# Substitutions in a minibinder against a GAF domain-containing protein

The target is a GAF domain-containing protein.

Target sequence: MFQKINDTGSRVDNYEILIKQLDALIADERDEIANLANAAGLLNQFLNDINWVGFYIWKHNELVLGPFQGLPACIRIPYGKGVCGSAVANKETLNVPNVNHFPGHIVCDAASQSEIVIPIFVHGHIYGVLDIDSPILNRFDKTDQHYLETFVAVLSEALEKAHAI

Starting binder sequence: ELTAKSKDPAEIEAIVLKFLIENGLDTPENIAKLKDVISIADGAEKDGLYYAQFNNYFLSIDVDVEEGTYDMKLKELPPQ

Predicted complex (target, then binder):
Amino acid sequence: MFQKINDTGSRVDNYEILIKQLDALIADERDEIANLANAAGLLNQFLNDINWVGFYIWKHNELVLGPFQGLPACIRIPYGKGVCGSAVANKETLNVPNVNHFPGHIVCDAASQSEIVIPIFVHGHIYGVLDIDSPILNRFDKTDQHYLETFVAVLSEALEKAHAI
Amino acid sequence: ELTAKSKDPAEIEAIVLKFLIENGLDTPENIAKLKDVISIADGAEKDGLYYAQFNNYFLSIDVDVEEGTYDMKLKELPPQ
């Protein structure tokens, strides 16, 4: 069991430790549900001032709720809808400082004020998204985005090993 | 993809508006969306990304408050 990262170091140092903890947890595990569940648990423990962190998995033509930490959430999100569906359509991270200003935002938890969504690619194809909500405006800055994208890259590598062919 | 970087949000607005006109997308709804996102980005007190969508075109404006810059990207979303 990995211990919670102590906030005595710099934000960068703490994120680097988080990335190493993720890699240690998932490197030898091939079950994608287990790895996504542990990834969500790690992020929920690490990130202050969030109300939801989890995954949506691309299944056929929509995103479907995967492992998460937080209140019960929207189960299915169409392509191009909400921040999650728009991140899939854009094929890039959407970092939304105020969800109330995002075109077509889908409200799953009324407490959410800001949101970052990072698409996950496996073998060059959309696998799903990492979705993180906060009740605080502007919660995720450029440092958060950089390291959360790195977190997703490490997770993608493990998922690619699980889908090896 | 259309990109621009400026210290003047009105220049960003003009560039996007020209694109909308040239592509037949200058509907009252889209013009209002453009004015709204420029107003929100102009009023930003912290670094951040601001978004708007015009039909199948997605705009992002990356605001750097310290440098006072607005870095826009406008691209067409692929179909499902």
């Amino acid at each position: 069991m990995f211990q919670k990262i102590n906030d005595t170091g710099s934000r960068v140092d703490n994120y680097e430790i988080l990335i190493k903890q993720l890699d240690a947890l998932i490197a030898d595990e091939r079950d994608e549900i287990a790895n996504l569940a542990n990834a969500a648990g790690l992020l929920n423990q690490f990130l202050n001032d969030i109300n939801w962190v989890g995954f949506y998995i691309w299944k056929h033509n929509e995103l479907v709720l995967g492992p998460f930490q937080g209140l019960p959430a929207c189960i299915r999100i169409p392509y191009g809808k909400g921040v999650c569906g728009s991140a899939v359509a854009n094929k890039e991270t959407l970092n939304v400082p105020n969800v109330n200003h995002f075109p077509g935002h889908i409200v799953c938890d009324a407490a959410s004020q800001s949101e970052i969504v990072i698409p996950i690619f496996v073998h060059g194809h959309i696998y799903g998204v990492l979705d993180i909500d906060s009740p605080i405006l502007n919660r995720f800055d450029k440092t958060d985005q950089h390291y959360l994208e790195t977190f997703v890259a490490v997770l993608s590598e493990a998922l690619e090993k699980a889908h090896a062919i | 993809e259309l990109t621009a970087k400026s210290k003047d949000p009105a220049e960003i607005e003009a560039i996007v508006l020209k694109f909308l006109i040239e592509n037949g997308l200058d509907t009252p709804e889209n013009i209002a969306k453009l004015k709204d996102v420029i107003s929100i980005a102009d009023g930003a007190e912290k670094d951040g990304l601001y978004y708007a969508q015009f039909n199948n075109y997605f705009l992002s404006i990356d605001v750097d408050v310290e440098e006072g810059t607005y870095d826009m990207k406008l691209k067409e979303l692929p179909p499902q």

All structures and binding effects described here are predicted by computation rather than measured in an experiment.

## Trial 1: Tyr50Ile + Gln80Val

Tyr50Ile + Gln80Val gives a far poorer predicted binder than the starting design, which remains the baseline for comparison. Originally, binder strand residue Tyr50 rests against target Pro97, while the terminal Gln80 lies against target Tyr79 and hydrogen-bonds to the backbone of target Asn61. Isoleucine lacks the ring and valine lacks the amide. The variant has no reliable modelled placement, and either loss could be responsible.

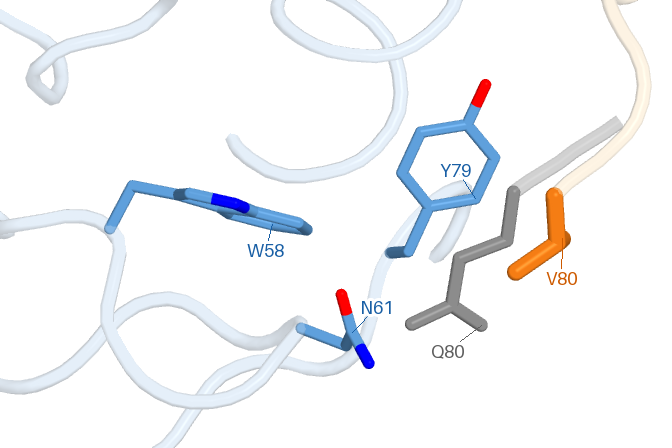
Gln80Val near target Trp58, Asn61 and Tyr79, with the old side chain gray, the new one orange and target residues blue. Only one of the repeated predictions is pictured each time, with dashes for its possible hydrogen bonds; the discussion ignores those that don't recur across predictions.

## Trial 2: Gln53Ile + Gln80Arg

With Gln53Ile + Gln80Arg, computed binding goes down sharply. In the baseline, strand residue Gln53 meets target Pro103. Branched isoleucine may fit there poorly, or the longer, charged arginine may disturb the binder's terminal contacts with target Asn61 and Tyr79. The predicted complex is too uncertain to tell, and both substitutions are dropped.

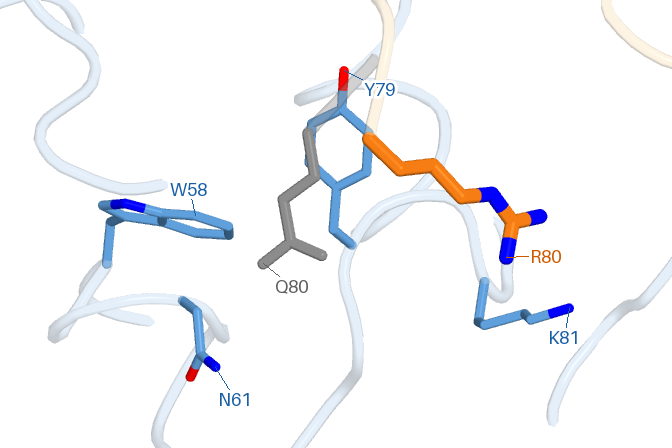
Gln80Arg, overlaid on the baseline pose, near target Trp58, Asn61, Tyr79 and Lys81.

## Trial 3: Lys46His + Asp71Ser

Lys46His + Asp71Ser is computed to be favorable and becomes the baseline. Binder loop residue Lys46 sits against target Asn138, which histidine only grazes. Strand position 71 has no lasting target contact before or after. The pair removes a positive and a negative charge, but the contacts do not explain the gain.

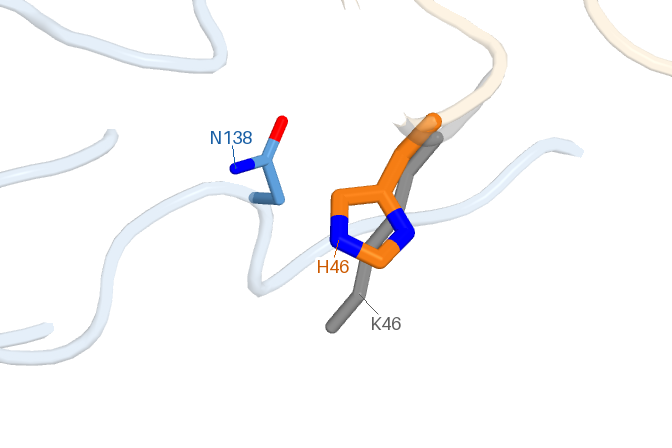
Lys46His beside target Asn138.

## Trial 4: Asp62His

Asp62His is far inferior by the score and is discarded. Binder strand residue Asp62 forms a salt bridge with target Lys142, on a helix. Histidine is bulkier and mostly neutral, so losing the charge pair plausibly explains why the binder can no longer be placed with confidence.

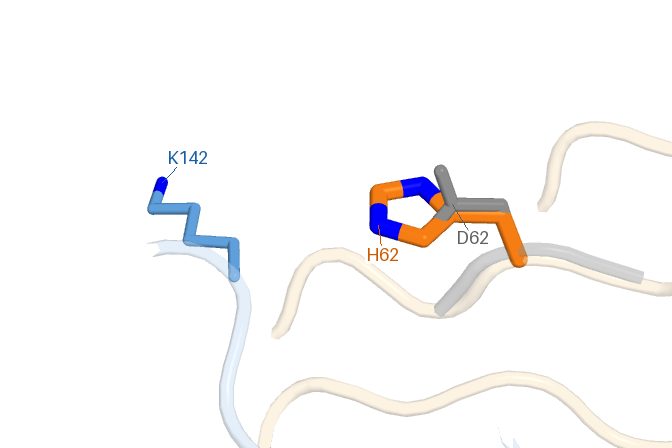
Asp62His beside target Lys142.

## Trial 5: Tyr51Asn + Leu77Ile

Tyr51Asn + Leu77Ile makes the design much less likely to bind, by the model, so the baseline stands. Binder strand residue Tyr51 nestles against target Leu94, Asn95, Val96 and Phe102 and hydrogen-bonds to the Asn95 backbone. Binder loop residue Leu77 touches target Ala89 and Asn90. No dependable complex emerges. Small, polar asparagine probably cannot cover the largely hydrophobic patch, though isoleucine may contribute to the loss.

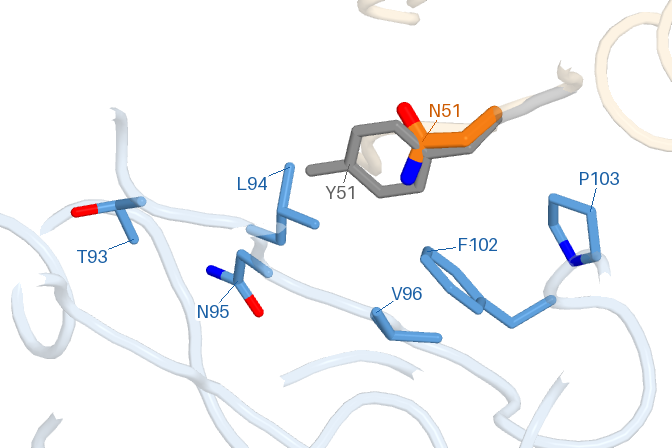
Tyr51Asn, overlaid on the baseline pose, near target Leu94, Asn95, Val96 and Phe102.

## Trial 6: Tyr50Phe + Pro79Glu

Tyr50Phe + Pro79Glu is computed to be unfavorable and is not kept. Phenylalanine retains the ring that meets target Pro97 but loses the hydroxyl. Binder Pro79 only brushes target Tyr79, yet its rigidity may steady the terminal loop in a way glutamate cannot. The variant's placement is uncertain, leaving both explanations open.

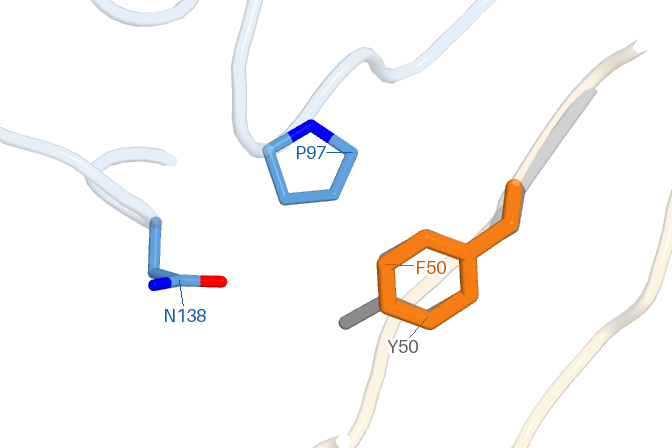
Tyr50Phe near target Pro97 and Asn138.

## Trial 7: Tyr51Val + Pro78Val

Computed binding falls steeply with Tyr51Val + Pro78Val, leaving the baseline unchanged. Valine is hydrophobic but probably too short to replace tyrosine across target Leu94, Val96 and Phe102. Binder Pro78 makes a backbone hydrogen bond to target Tyr79, and replacing it may loosen the terminal loop. The model finds no convincing bound arrangement.

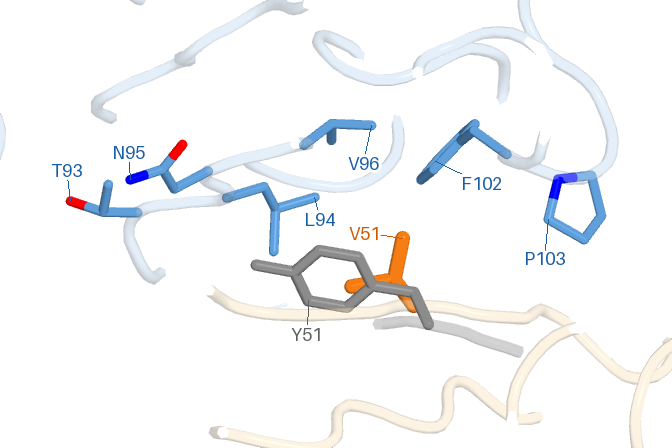
Tyr51Val near target Leu94, Asn95, Val96 and Phe102.

## Trial 8: Leu49Lys + Phe58Tyr

Leu49Lys + Phe58Tyr yields a much poorer predicted binder and is set aside. Both positions lie on binder strands: Leu49 skims target Asn95, Pro97 and Gln145, while Phe58 presses against target Asn90, Leu94 and Phe102. Burying a new hydroxyl there could be costly, as could the added charge at 49. The new contacts cannot be read reliably.

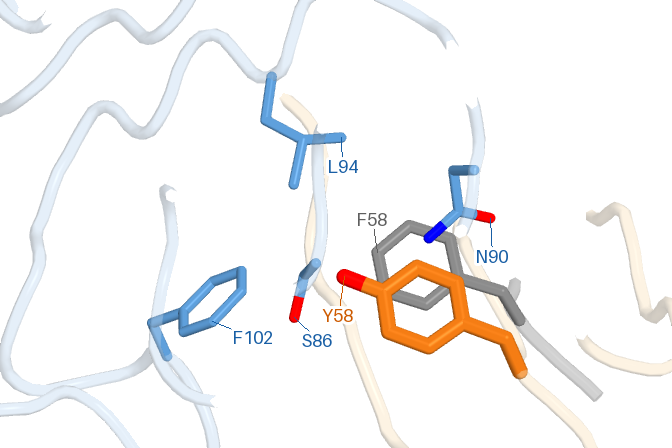
Phe58Tyr near target Ser86, Asn90, Leu94 and Phe102.

## Trial 9: Leu49Phe + Leu77Ser

By the score, Leu49Phe + Leu77Ser is inferior, and the baseline holds. Phenylalanine makes fuller contact than leucine, lying against target Asn95, Lys142 and Gln145. However, the small serine scarcely reaches target Ala89 and Asn90, and binder Gln80 loses its hydrogen bond to target Asn61. Losses along the terminal loop appear to outweigh the added packing.

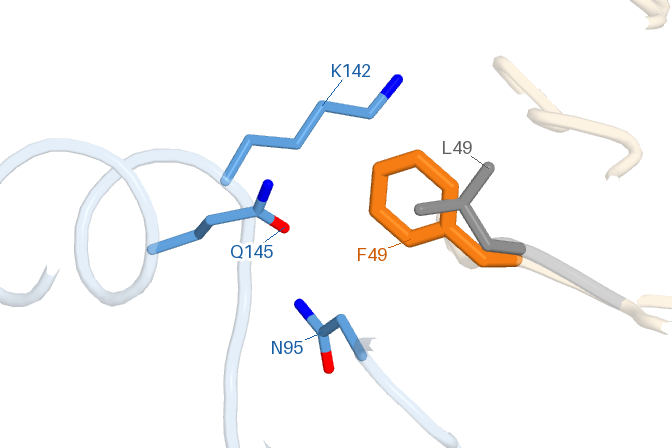
Leu49Phe near target Asn95, Lys142 and Gln145.

## Trial 10: Leu49Thr + Tyr50Arg

Leu49Thr + Tyr50Arg is computed to be strongly unfavorable and is rejected. These strand neighbours originally lie by target Pro97, with tyrosine making the firmer contact. Threonine is smaller and more polar than leucine, and arginine brings a positive charge that may suit this site poorly. No trustworthy complex is predicted, and this trial cannot separate their effects.

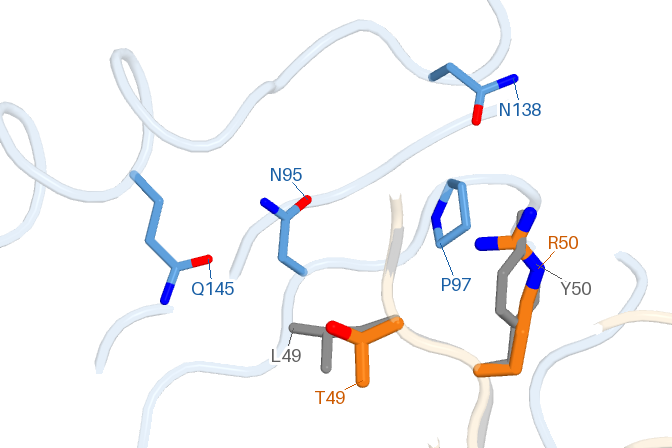
Leu49Thr + Tyr50Arg, overlaid on the baseline pose, near target Asn95, Pro97, Asn138 and Gln145.

## Trial 11: Tyr50Glu

With Tyr50Glu, computed binding goes up, and the substitution joins the baseline. Tyrosine's packing against target Pro97 gives way to light contact with target Pro97 and His101, so the ring is evidently dispensable. A carboxylate may be a good polar partner for the histidine, although no steady hydrogen bond appears in this model.

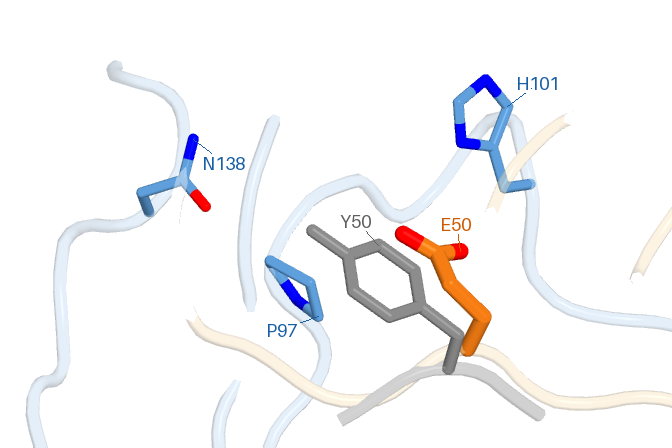
Tyr50Glu near target Pro97, His101 and Asn138.

## Trial 12: Gly43Ala + Leu49Thr

Gly43Ala + Leu49Thr produces a far better predicted binder, and both substitutions carry forward. Binder helix position 43 makes no persistent target contact either way, and threonine grazes target Asn95 and Pro97 much as leucine does. Contacts therefore do not account for the gain.

Alanine favors helices and threonine favors strands, so either might stabilize the binder's fold. Leu49Thr also appears in trial 10, which casts suspicion on the arginine there, although the backgrounds differ.

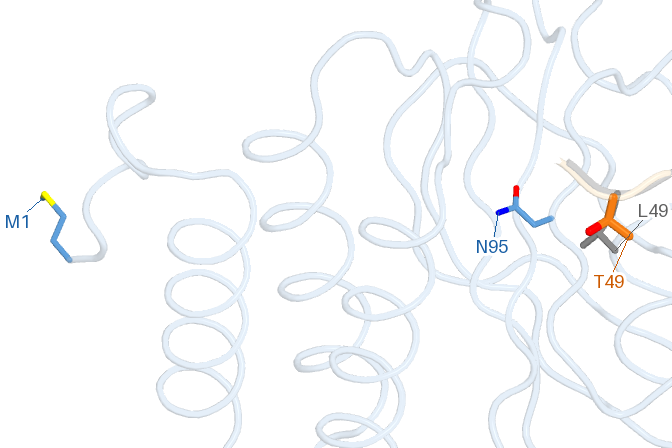
Leu49Thr near target Met1 and Asn95.

## Trial 13: Phe19His + His46Asn

Phe19His + His46Asn leaves computed binding essentially unchanged, and the baseline is retained. Position 19, in the binder's first helix, has no regular target contact with either side chain. Binder His46 by now rests against target Asn138, while asparagine touches it only lightly. Close packing there seems to matter little.

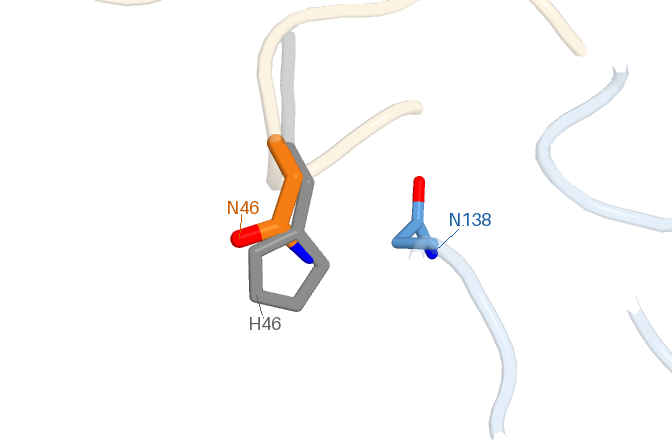
His46Asn beside target Asn138.

## Trial 14: Ile40Tyr + Asp64Met

Ile40Tyr + Asp64Met is superior by the score and becomes the baseline. On the binder's second helix, tyrosine takes over isoleucine's contact with target His101, and binder Glu50 gains a hydrogen bond to that histidine. Strand residue Asp64 hardly reaches target Lys142, whereas methionine lies against it, perhaps using the lysine's hydrocarbon stem. Either substitution could supply the gain.

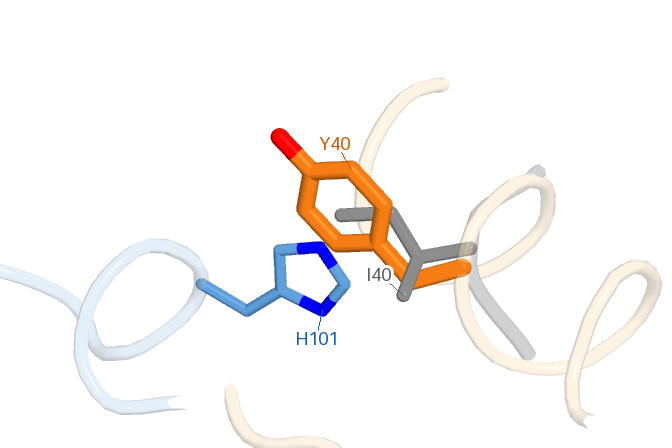
Ile40Tyr beside target His101.

## Trial 15: Tyr51Trp + Pro78Trp

By the model, Tyr51Trp + Pro78Trp is far less likely to bind, and neither substitution is kept. Tryptophan may be too wide for tyrosine's place against target Leu94, Val96 and Phe102, and may disrupt the bond to target Asn95. At binder position 78, it removes proline's constraint beside target Tyr79. Without a credible bound structure, these remain inferences.

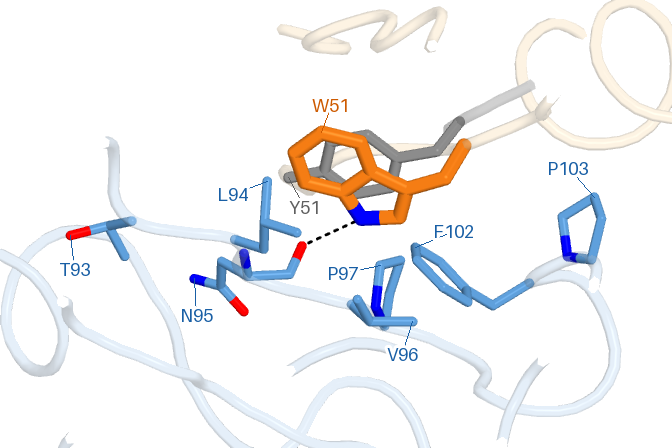
Tyr51Trp near target Leu94, Asn95, Val96 and Phe102.

## Trial 16: Glu50Ala

Glu50Ala lowers computed binding, so glutamate stays. Glu50 both touches and hydrogen-bonds to target His101, while alanine makes no sustained target contact. Binder His46 also loses its packing against target Asn138, and a contact gained between binder Tyr51 and target Pro103 does not compensate. This suggests that glutamate's reach and polar tip are useful.

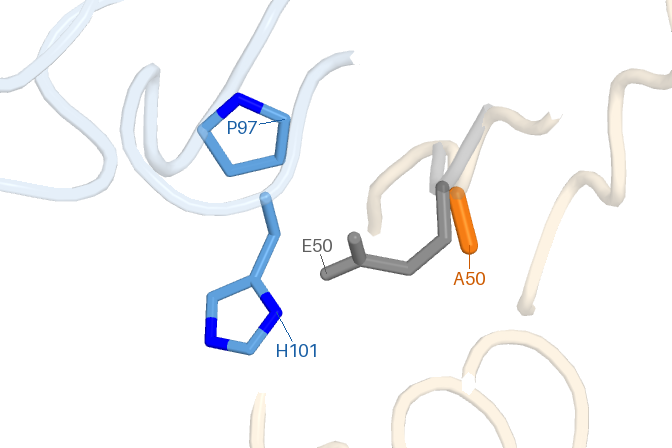
Glu50Ala near target Pro97 and His101.

## Trial 17: Tyr40Met

Tyr40Met is computed to be highly unfavorable, and tyrosine is retained. Methionine still lies against target His101, but the hydrogen bond from binder Glu50 to that residue disappears. The bond is also absent with isoleucine at 40, so the aromatic side chain may help align histidine and glutamate in a way aliphatic ones do not.

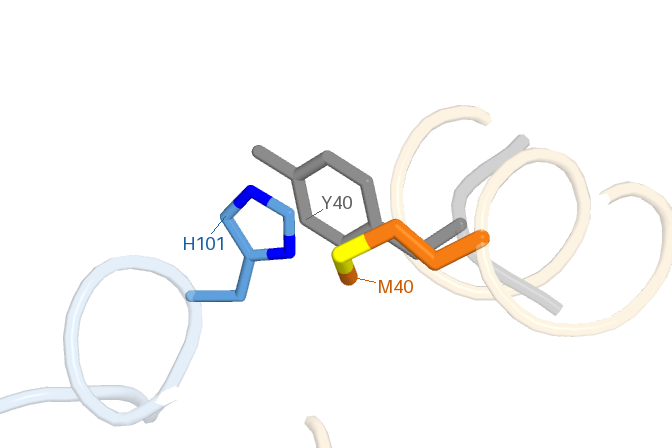
Tyr40Met beside target His101.

## What the target wants from a binder

The best design is the baseline from trial 14, a far better predicted binder than the start, with a confidently modelled interface. It carries Ile40Tyr + Gly43Ala + Lys46His + Leu49Thr + Tyr50Glu + Asp64Met + Asp71Ser.

Final binder sequence: ELTAKSKDPAEIEAIVLKFLIENGLDTPENIAKLKDVISYADAAEHDGTEYAQFNNYFLSIDVMVEEGTYSMKLKELPPQ

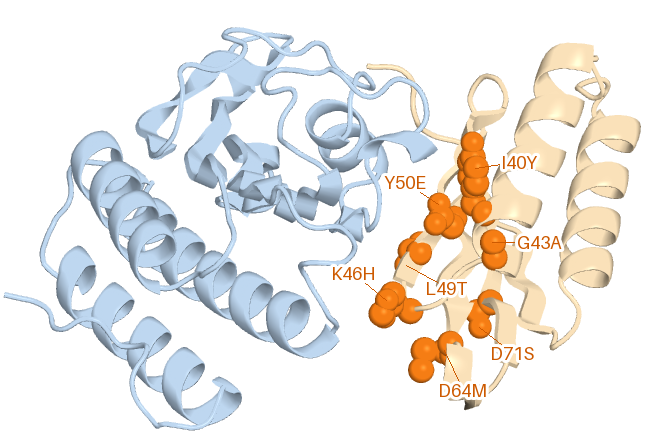
The final complex, with the target pale blue, the binder pale orange and side chains that differ from the start as orange spheres.

The predictions favor an aromatic centre, with binder Tyr51 and Phe58 covering the patch around target Leu94 and Phe102. At target His101, they favor tyrosine at binder position 40 together with a hydrogen-bonding glutamate at 50. Alanine at helix position 43 and threonine at strand position 49 are favored as a pair, possibly through the fold.

Binder Lys73 and Lys75 keep salt bridges to target Glu92, though neither is tested. The favored terminal loop retains hydrophobic Leu77 against target Ala89 and Asn90, both prolines, and Gln80 bonded to target Asn61. Target Lys142 ends up against binder Met64, and its earlier salt bridge with binder Asp62 is not among the final contacts.

The predictions argue against methionine at binder position 40, alanine at 50 and histidine at 62. They also discourage resizing Tyr51, adding a hydroxyl to Phe58, replacing Gln53 or altering the terminal loop, although that evidence comes only from paired substitutions.